# Minibinder substitutions against bis(5'-nucleosyl)-tetraphosphatase

The target was the asymmetrical bis(5'-nucleosyl)-tetraphosphatase from the Terrabacteria group.

Target sequence: MKKEKSCGAIVIKKDADGYKTLLIKHNKGHWSFPKGHVENNETEEQTALREIKEETNLDVSLDTRFRRVSTYSPYEGAVKDVVFFIAEAKSGDIRPQIEEVSTCKWLDFDKAENLITFKNDKNIFREAKDFIAEHYQ

Starting minibinder: MDFFNVVQKAEKKASKEALKYLEKRVKEFLKERGKEVSEETAKDFIELIKSGEILSSEDVRSFLKDVAGVSDDESNELLKFMYEVLKQQ

Computed backbone of the complex, before any changes:
């Protein structure tokens, strides 16, 4: 059984107009949340924080009350997990990591949902919106 | 017929040489239809399928629309073409 895990977060901030989320355009051309593979025996939280810092230069606080896992078996004998938390942006100038990320955009939730490329990411984002509506002001 | 799963399986079995050839053929297929993608984009597309970041034909259609404005019909035709190329390798 081959196992892979990636971790990241749906990064949000509150502007005068309400909540925004950060989408990244990967150099491969798709729009998603910051995430990446677990390294060096990291916890899921450590991976998410490291990948967000690497890909966007943002410092964030994680909200691990929201944890969603997309698990799939792309072929017989393999399992891949993608774990997403919610994260609130604290500080830092956005600076895309040019080796992997071509641009970053803060978007309102409707525009973000429409722009996300992959269905599983859209579904997780919809769940995150419900959580944010219930737990955030 | 949905060719995504057979393409993904074929990619996982394919040699590096076969995948490199597939990259070339994918670029040619798209160029013939007025869609130009870089060699790197074609490589990335194939890698996203092999790695499982692309999970279905629906994700293929979404990705190709984003990077090259490829229609749903063209994406489905491309998947069939990719299978035929890999099968010959």
């Amino acid at each position: 059984m081959k196992k892979e895990k990636s971790c990241g977060a749906i990064v949000i901030k509150k502007d005068a107009d309400g909540y925004k989320t950060l989408l990244i355009k990967h150099n491969k051309g798709h729009w998603s949340f910051p995430k990446g593979h677990v390294e060096n025996n990291e916890t899921e939280e450590q991976t998410a924080l490291r990948e967000i810092k690497e890909e966007t230069n943002l410092d964030v606080s994680l909200d691990t009350r929201f944890r969603r896992v997309s698990t799939y078996s792309p072929y017989e004998g393999a399992v891949k997990d993608v774990v997403f938390f919610i994260a609130e942006a604290k500080s830092g100038d956005i600076r895309p990591q040019i080796e992997e990320v071509s641009t970053c955009k803060w978007l309102d939730f409707d525009k973000a949902e429409n722009l996300i490329t992959f269905k599983n990411d859209k579904n997780i984002f919809r769940e995150a919106k419900d959580f944010i509506a219930e737990h955030y002001q | 017929m949905d060719f995504f799963n057979v393409v993904q399986k074929a990619e996982k079995k394919a040699s590096k040489e076969a995948l490199k050839y597939l990259e070339k053929r994918v670029k040619e297929f798209l160029k013939e239809r007025g869609k130009e993608v870089s060699e790197e984009t074609a490589k990335d597309f194939i890698e996203l399928i092999k790695s499982g970041e692309i999970l279905s034909s629906e994700d293929v259609r979404s990705f190709l629309k984003d990077v090259a404005g490829v229609s749903d019909d063209e994406s489905n035709e491309l998947l069939k073409f990719m299978y035929e190329v890999l099968k010959q390798q």

All structures and binding outcomes described here were computed, and none was measured.

## Helix 4 and helix 3

The first candidate carried F63N in binder helix 4, where the phenylalanine lay against target H30 and F118. The calculation strongly disfavored it and could not place the binder reliably. A small polar amide probably could not fill the space between those rings.

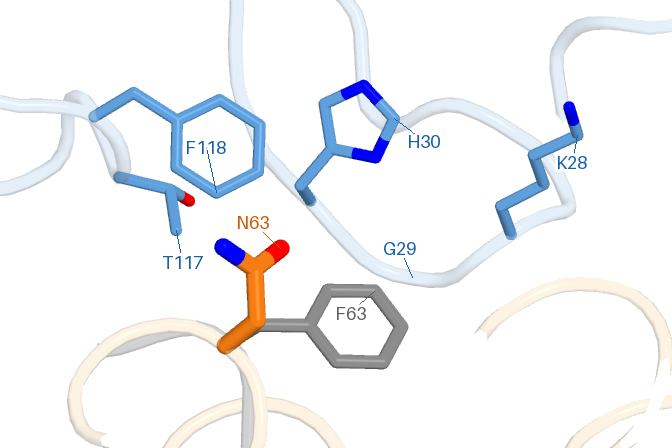
F63N overlaid on the earlier pose near target H30 and F118, with the old side chain gray, the new one orange and target residues blue. Each close-up shows one of several predicted models, with close polar atoms joined by dashes; only those that persist from model to model count as bonds in the text.

F63Y added a hydroxyl to the same binder ring. This candidate was favored and became the best design so far. The tyrosine still lay against target H30 and F118, but also touched K28 and hydrogen-bonded to its backbone, apparently adding a polar anchor without sacrificing packing.

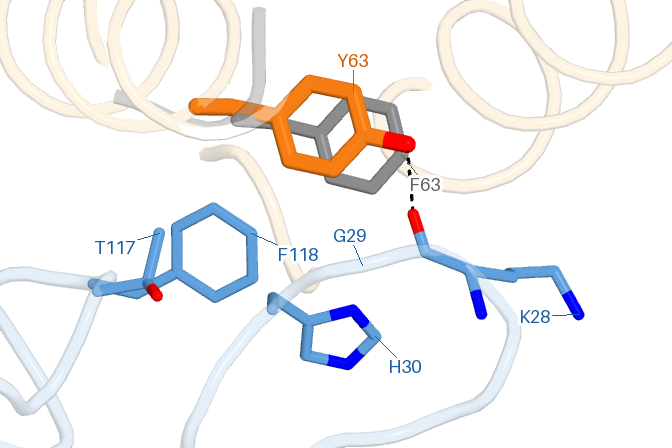
F63Y beside target K28, H30 and F118.

With Y63 in place, I49D altered a helix 3 residue that had no consistent contact with the target. It was heavily disfavored, and no dependable complex emerged. Interface contacts did not explain this; the isoleucine may have supported the binder's own core, where a charge would be costly.

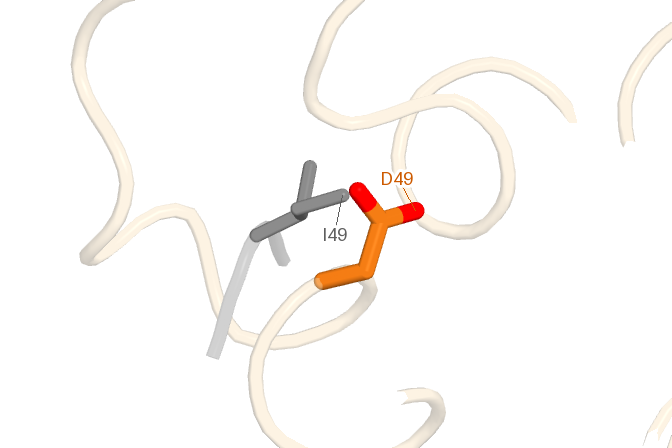
I49D, with no target residue near enough to draw.

## Helix 1

E11L replaced a binder glutamate that rested against target Y75. The calculation was indifferent, so E11 stayed. Leucine made no lasting target contact, suggesting that the original one was worth little.

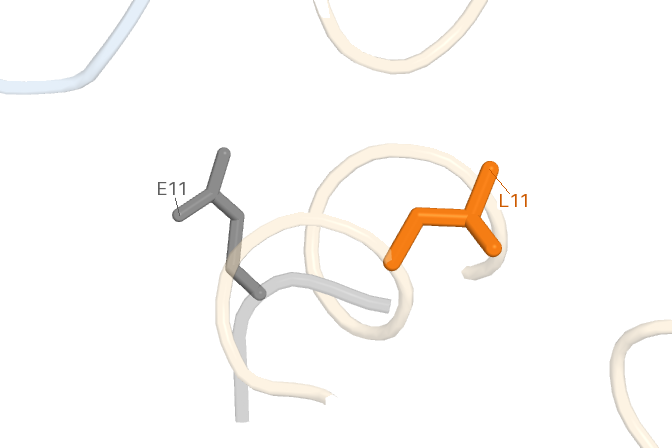
E11L, with the old binder overlaid on the new pose and no target residue in range.

E11A trimmed that same neighbor of target Y75 to a methyl group. This too was neither favored nor disfavored, and was not kept. Alanine did not engage the target, although binder S62 gained a hydrogen bond to the backbone of target T117. Position 11 seemed peripheral.

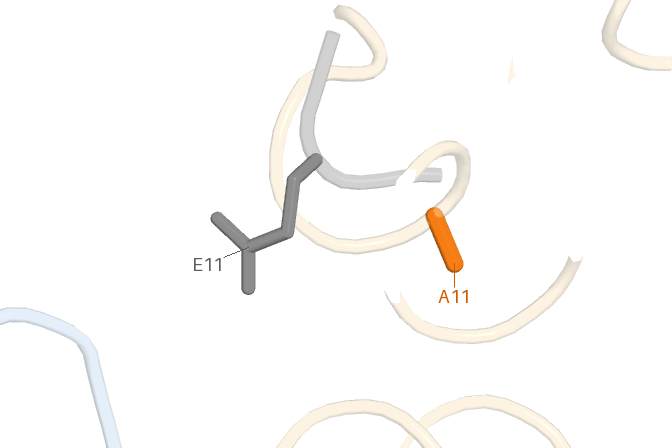
E11A, with the old binder superposed on the new pose and no target residue close enough to show.

## The loop and helix 4

In the binder loop between helices 3 and 4, L55F enlarged a leucine that touched target Y72. The calculation disfavored it. Phenylalanine reached both Y72 and N120 on the target, but binder S62 lost its packing against target T117, so the ring may have nudged the neighboring interface out of place.

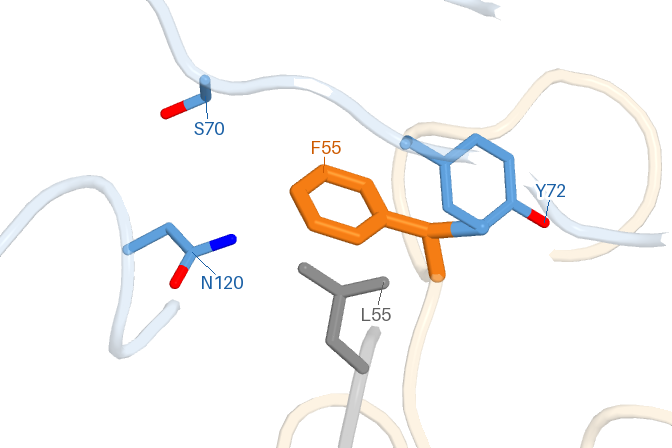
L55F near target S70, Y72 and N120.

D66Q changed a helix 4 aspartate that hydrogen-bonded to target T117. Strongly favored, it joined Y63 in the best design so far. Glutamine kept that bond, packed against T117 and also hydrogen-bonded to the backbone of target L115, probably helped by its extra length and an amide able to donate to a carbonyl.

Elsewhere, binder E47 gained a salt bridge to target K28, binder E58 packed against target K119, and binder S62 bonded to the backbone of target T117. The contacts of binder E11 with target Y75 and binder E53 with target K35 disappeared.

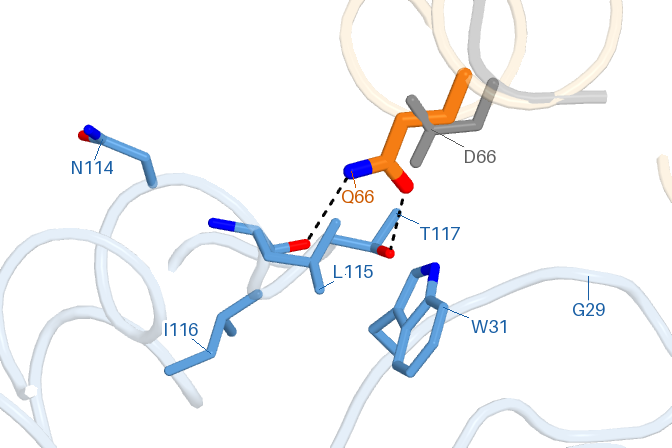
D66Q beside target L115, I116 and T117.

E53K reversed the charge of a binder loop residue that now only grazed target H30, Y72 and F118. It was disfavored by a wide margin, with no reliable docking. One plausible cause was repulsion from a lysine-rich target surface, including K35.

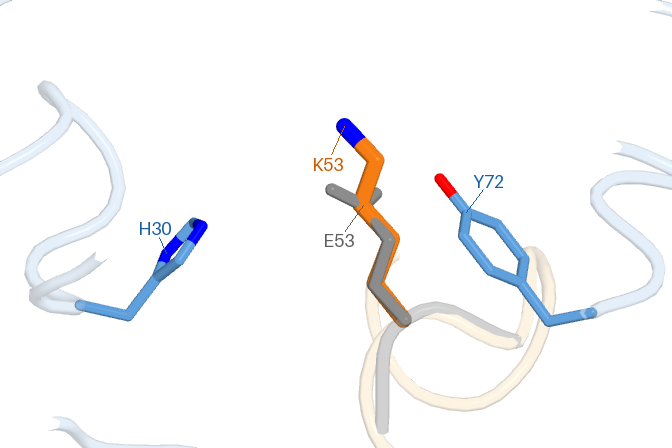
E53K overlaid on the earlier pose, near target H30 and Y72.

Y63N removed the binder tyrosine that bonded to the backbone of target K28 and lay against H30, T117 and F118. The calculation strongly disfavored this candidate and left its placement uncertain. Even with Q66 present, the interface seemed to need the ring.

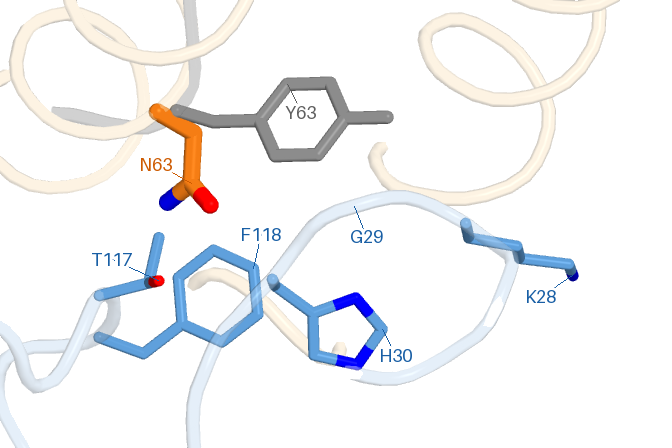
Y63N overlaid on the earlier pose, among target K28, H30, T117 and F118.

The next candidate paired E11L with Q66V. Binder E11 by then had no regular target partner, whereas Q66 bonded to target L115 and T117. The pair was heavily disfavored. L11 remained disengaged, and V66 only brushed target G29 and T117. Binder L55 also lost target Y72, and binder S62 its bond to target T117. Valine's inability to form side-chain hydrogen bonds was the likelier cause, since E11L alone had been neutral, though in an earlier design.

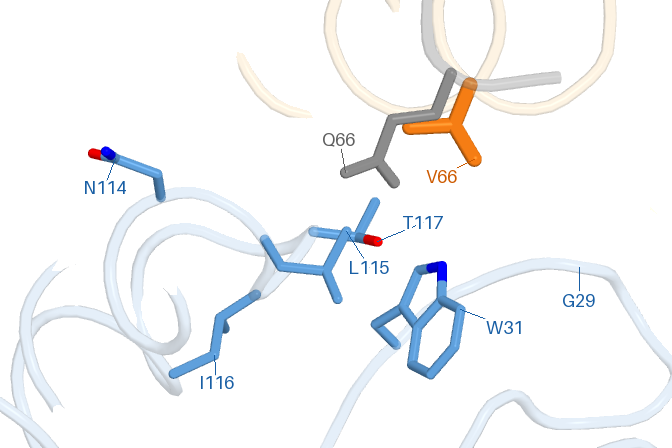
Q66V near target G29, L115 and T117.

Y63F took away just the hydroxyl from the binder residue bonded to the backbone of target K28. The calculation disfavored it. The ring still packed against target G29, H30, T117 and F118, and binder E53 regained its salt bridge to target K35, but the backbone bond was gone. This supported a contribution from the hydroxyl itself.

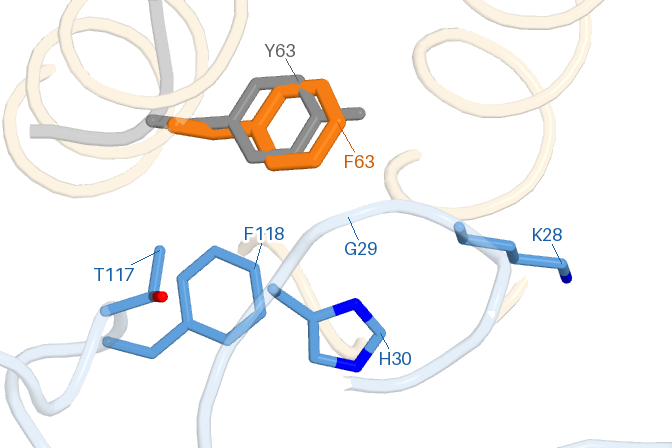
Y63F beside target K28, G29, H30, T117 and F118.

E58W and Y63D came together in helix 4, replacing the salt-bridge partner of target K119 and the ring seated against target H30, T117 and F118. This candidate was strongly disfavored and gave no trustworthy pose. Losing the ring could have sufficed, judging from the asparagine variants, but the tryptophan's effect could not be separated.

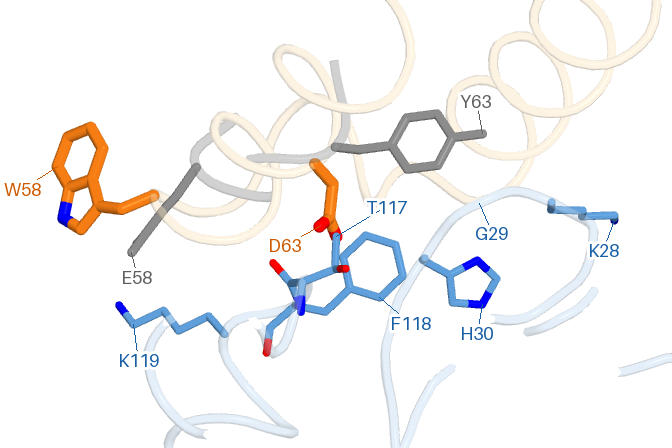
Y63D and E58W overlaid on the earlier pose, near target H30, F118 and K119.

## Helix 1 and the loop

K12R and L55Q were combined next. Binder K12 scarcely reached target S73 and E76, while binder L55 leaned on target Y72. The calculation favored the pair, and both were carried forward. R12 hydrogen-bonded to the backbone of target S73, and Q55 kept the packing while bonding to target N120, although binder S62 no longer packed against target T117. Either new bond, or both, could have accounted for the gain.

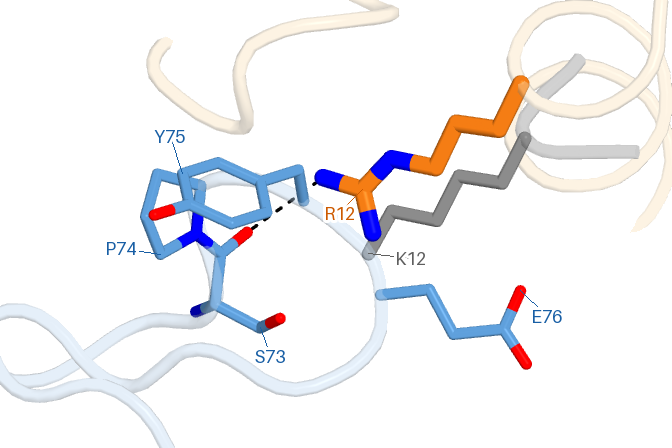
K12R beside target S73, P74, Y75 and E76.

E53I put a branched hydrophobic residue where the binder glutamate skimmed target H30, Y72 and F118. The outcome was essentially unchanged, and E53 was retained. Isoleucine packed against target Y72 and F118, and binder D44 formed a salt bridge with target K28, but binder Q55 lost touch with target Y72. Gains and losses may have cancelled.

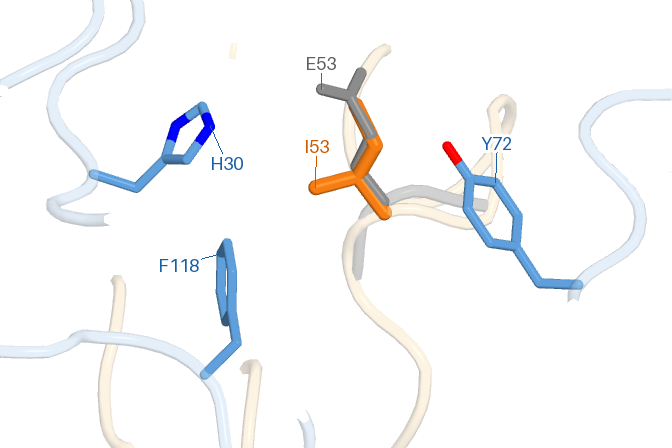
E53I near target H30, Y72 and F118.

R12E with Q55L replaced the binder residues bonded to the target's S73 backbone and to its N120. This combination was disfavored. E12 found no stable partner, and L55 kept only the packing against target Y72. Binder E47 gained packing against target K28 and binder E53 a salt bridge to target K35, apparently too little to offset the lost hydrogen bonds. Neither substitution could be blamed alone.

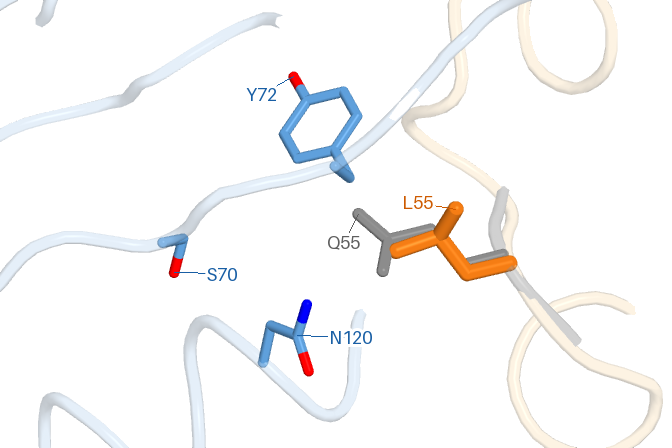
Q55L near target S70, Y72 and N120.

## Around the target's lysines and N120

On helix 3, E47K reversed the charge of a glutamate that formed a salt bridge with target K28. The calculation showed no preference, so E47 remained. The new lysine simply packed against target K28; the salt bridge may have been too exposed to water to contribute much.

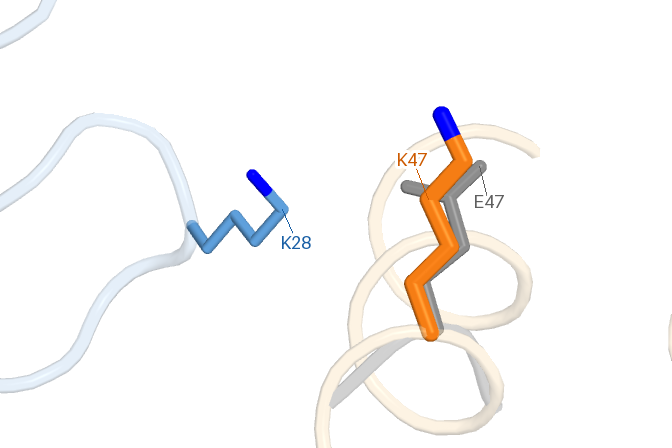
E47K beside target K28.

Q55Y placed a ring where the binder glutamine touched target Y72 and bonded to target N120. It was disfavored. Tyrosine made only glancing contact with N120, and binder E58 lost its packing against target K119. As with phenylalanine, an aromatic side chain seemed to fit this spot poorly.

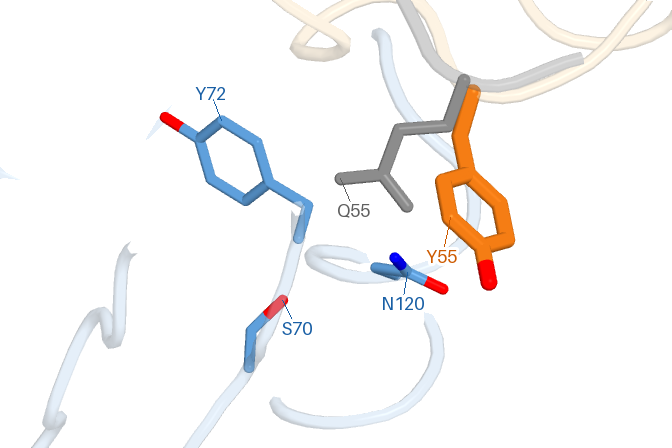
Q55Y near target S70, Y72 and N120.

R12V and E58Y exchanged the binder arginine bonded to the backbone of target S73 and the glutamate paired with target K119. The calculation disfavored this candidate. V12 made no persistent contact, while Y58 lay against target K119 and K122 without a salt bridge. Binder Q8 took over bonding to the S73 backbone, and binder E47 and S62 gained packing, but binder Q55 lost target Y72. The missing polar contacts of either replaced residue could have mattered.

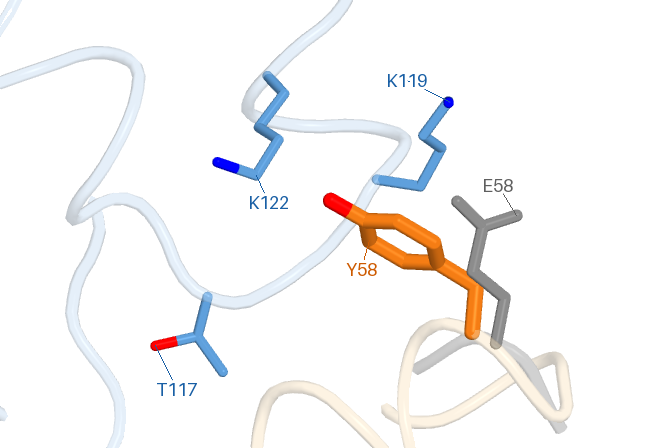
E58Y near target T117, K119 and K122.

## The whole interface

The best design overall carried K12R, L55Q, F63Y and D66Q. The calculation strongly favored it over the start, and its interface was predicted with confidence.

Final minibinder: MDFFNVVQKAERKASKEALKYLEKRVKEFLKERGKEVSEETAKDFIELIKSGEIQSSEDVRSYLKQVAGVSDDESNELLKFMYEVLKQQ

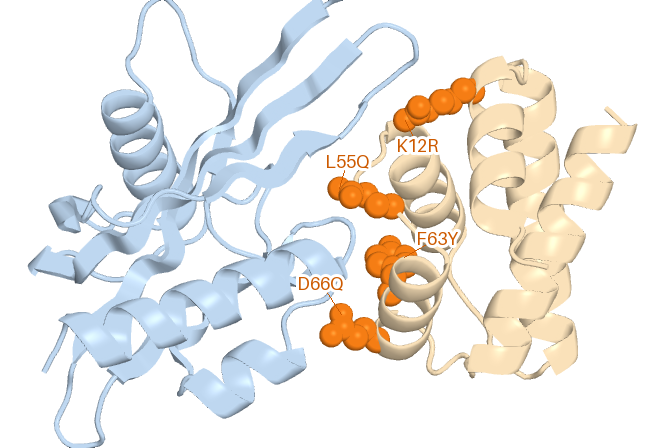
The final complex, with the target pale blue, the binder pale orange and side chains that differ from the start as orange spheres.

The predictions favored a binder that covered target H30 and F118 with nonpolar groups and surrounded them with hydrogen bonds, many to the target's backbone. The clearest preferences lay on binder helix 4: an aromatic ring at 63, preferably tyrosine to reach the backbone of target K28, and glutamine at 66 to span target L115 and T117. Binder L48, I54, D59, S62 and V67 also lined this region but were never varied.

Arginine at binder position 12 and glutamine at 55 were favored as a pair, reaching target S73 and N120. Glutamate at 58 complemented target K119, though its contribution was never isolated. Binder positions 11 and 47 tolerated the substitutions tried, and 53 accepted isoleucine.

The predictions argued against small polar residues at binder position 63, aspartate and probably valine at 66, aromatic rings at 55, lysine at 53, and aspartate in place of I49, even though that isoleucine made no regular contact with the target.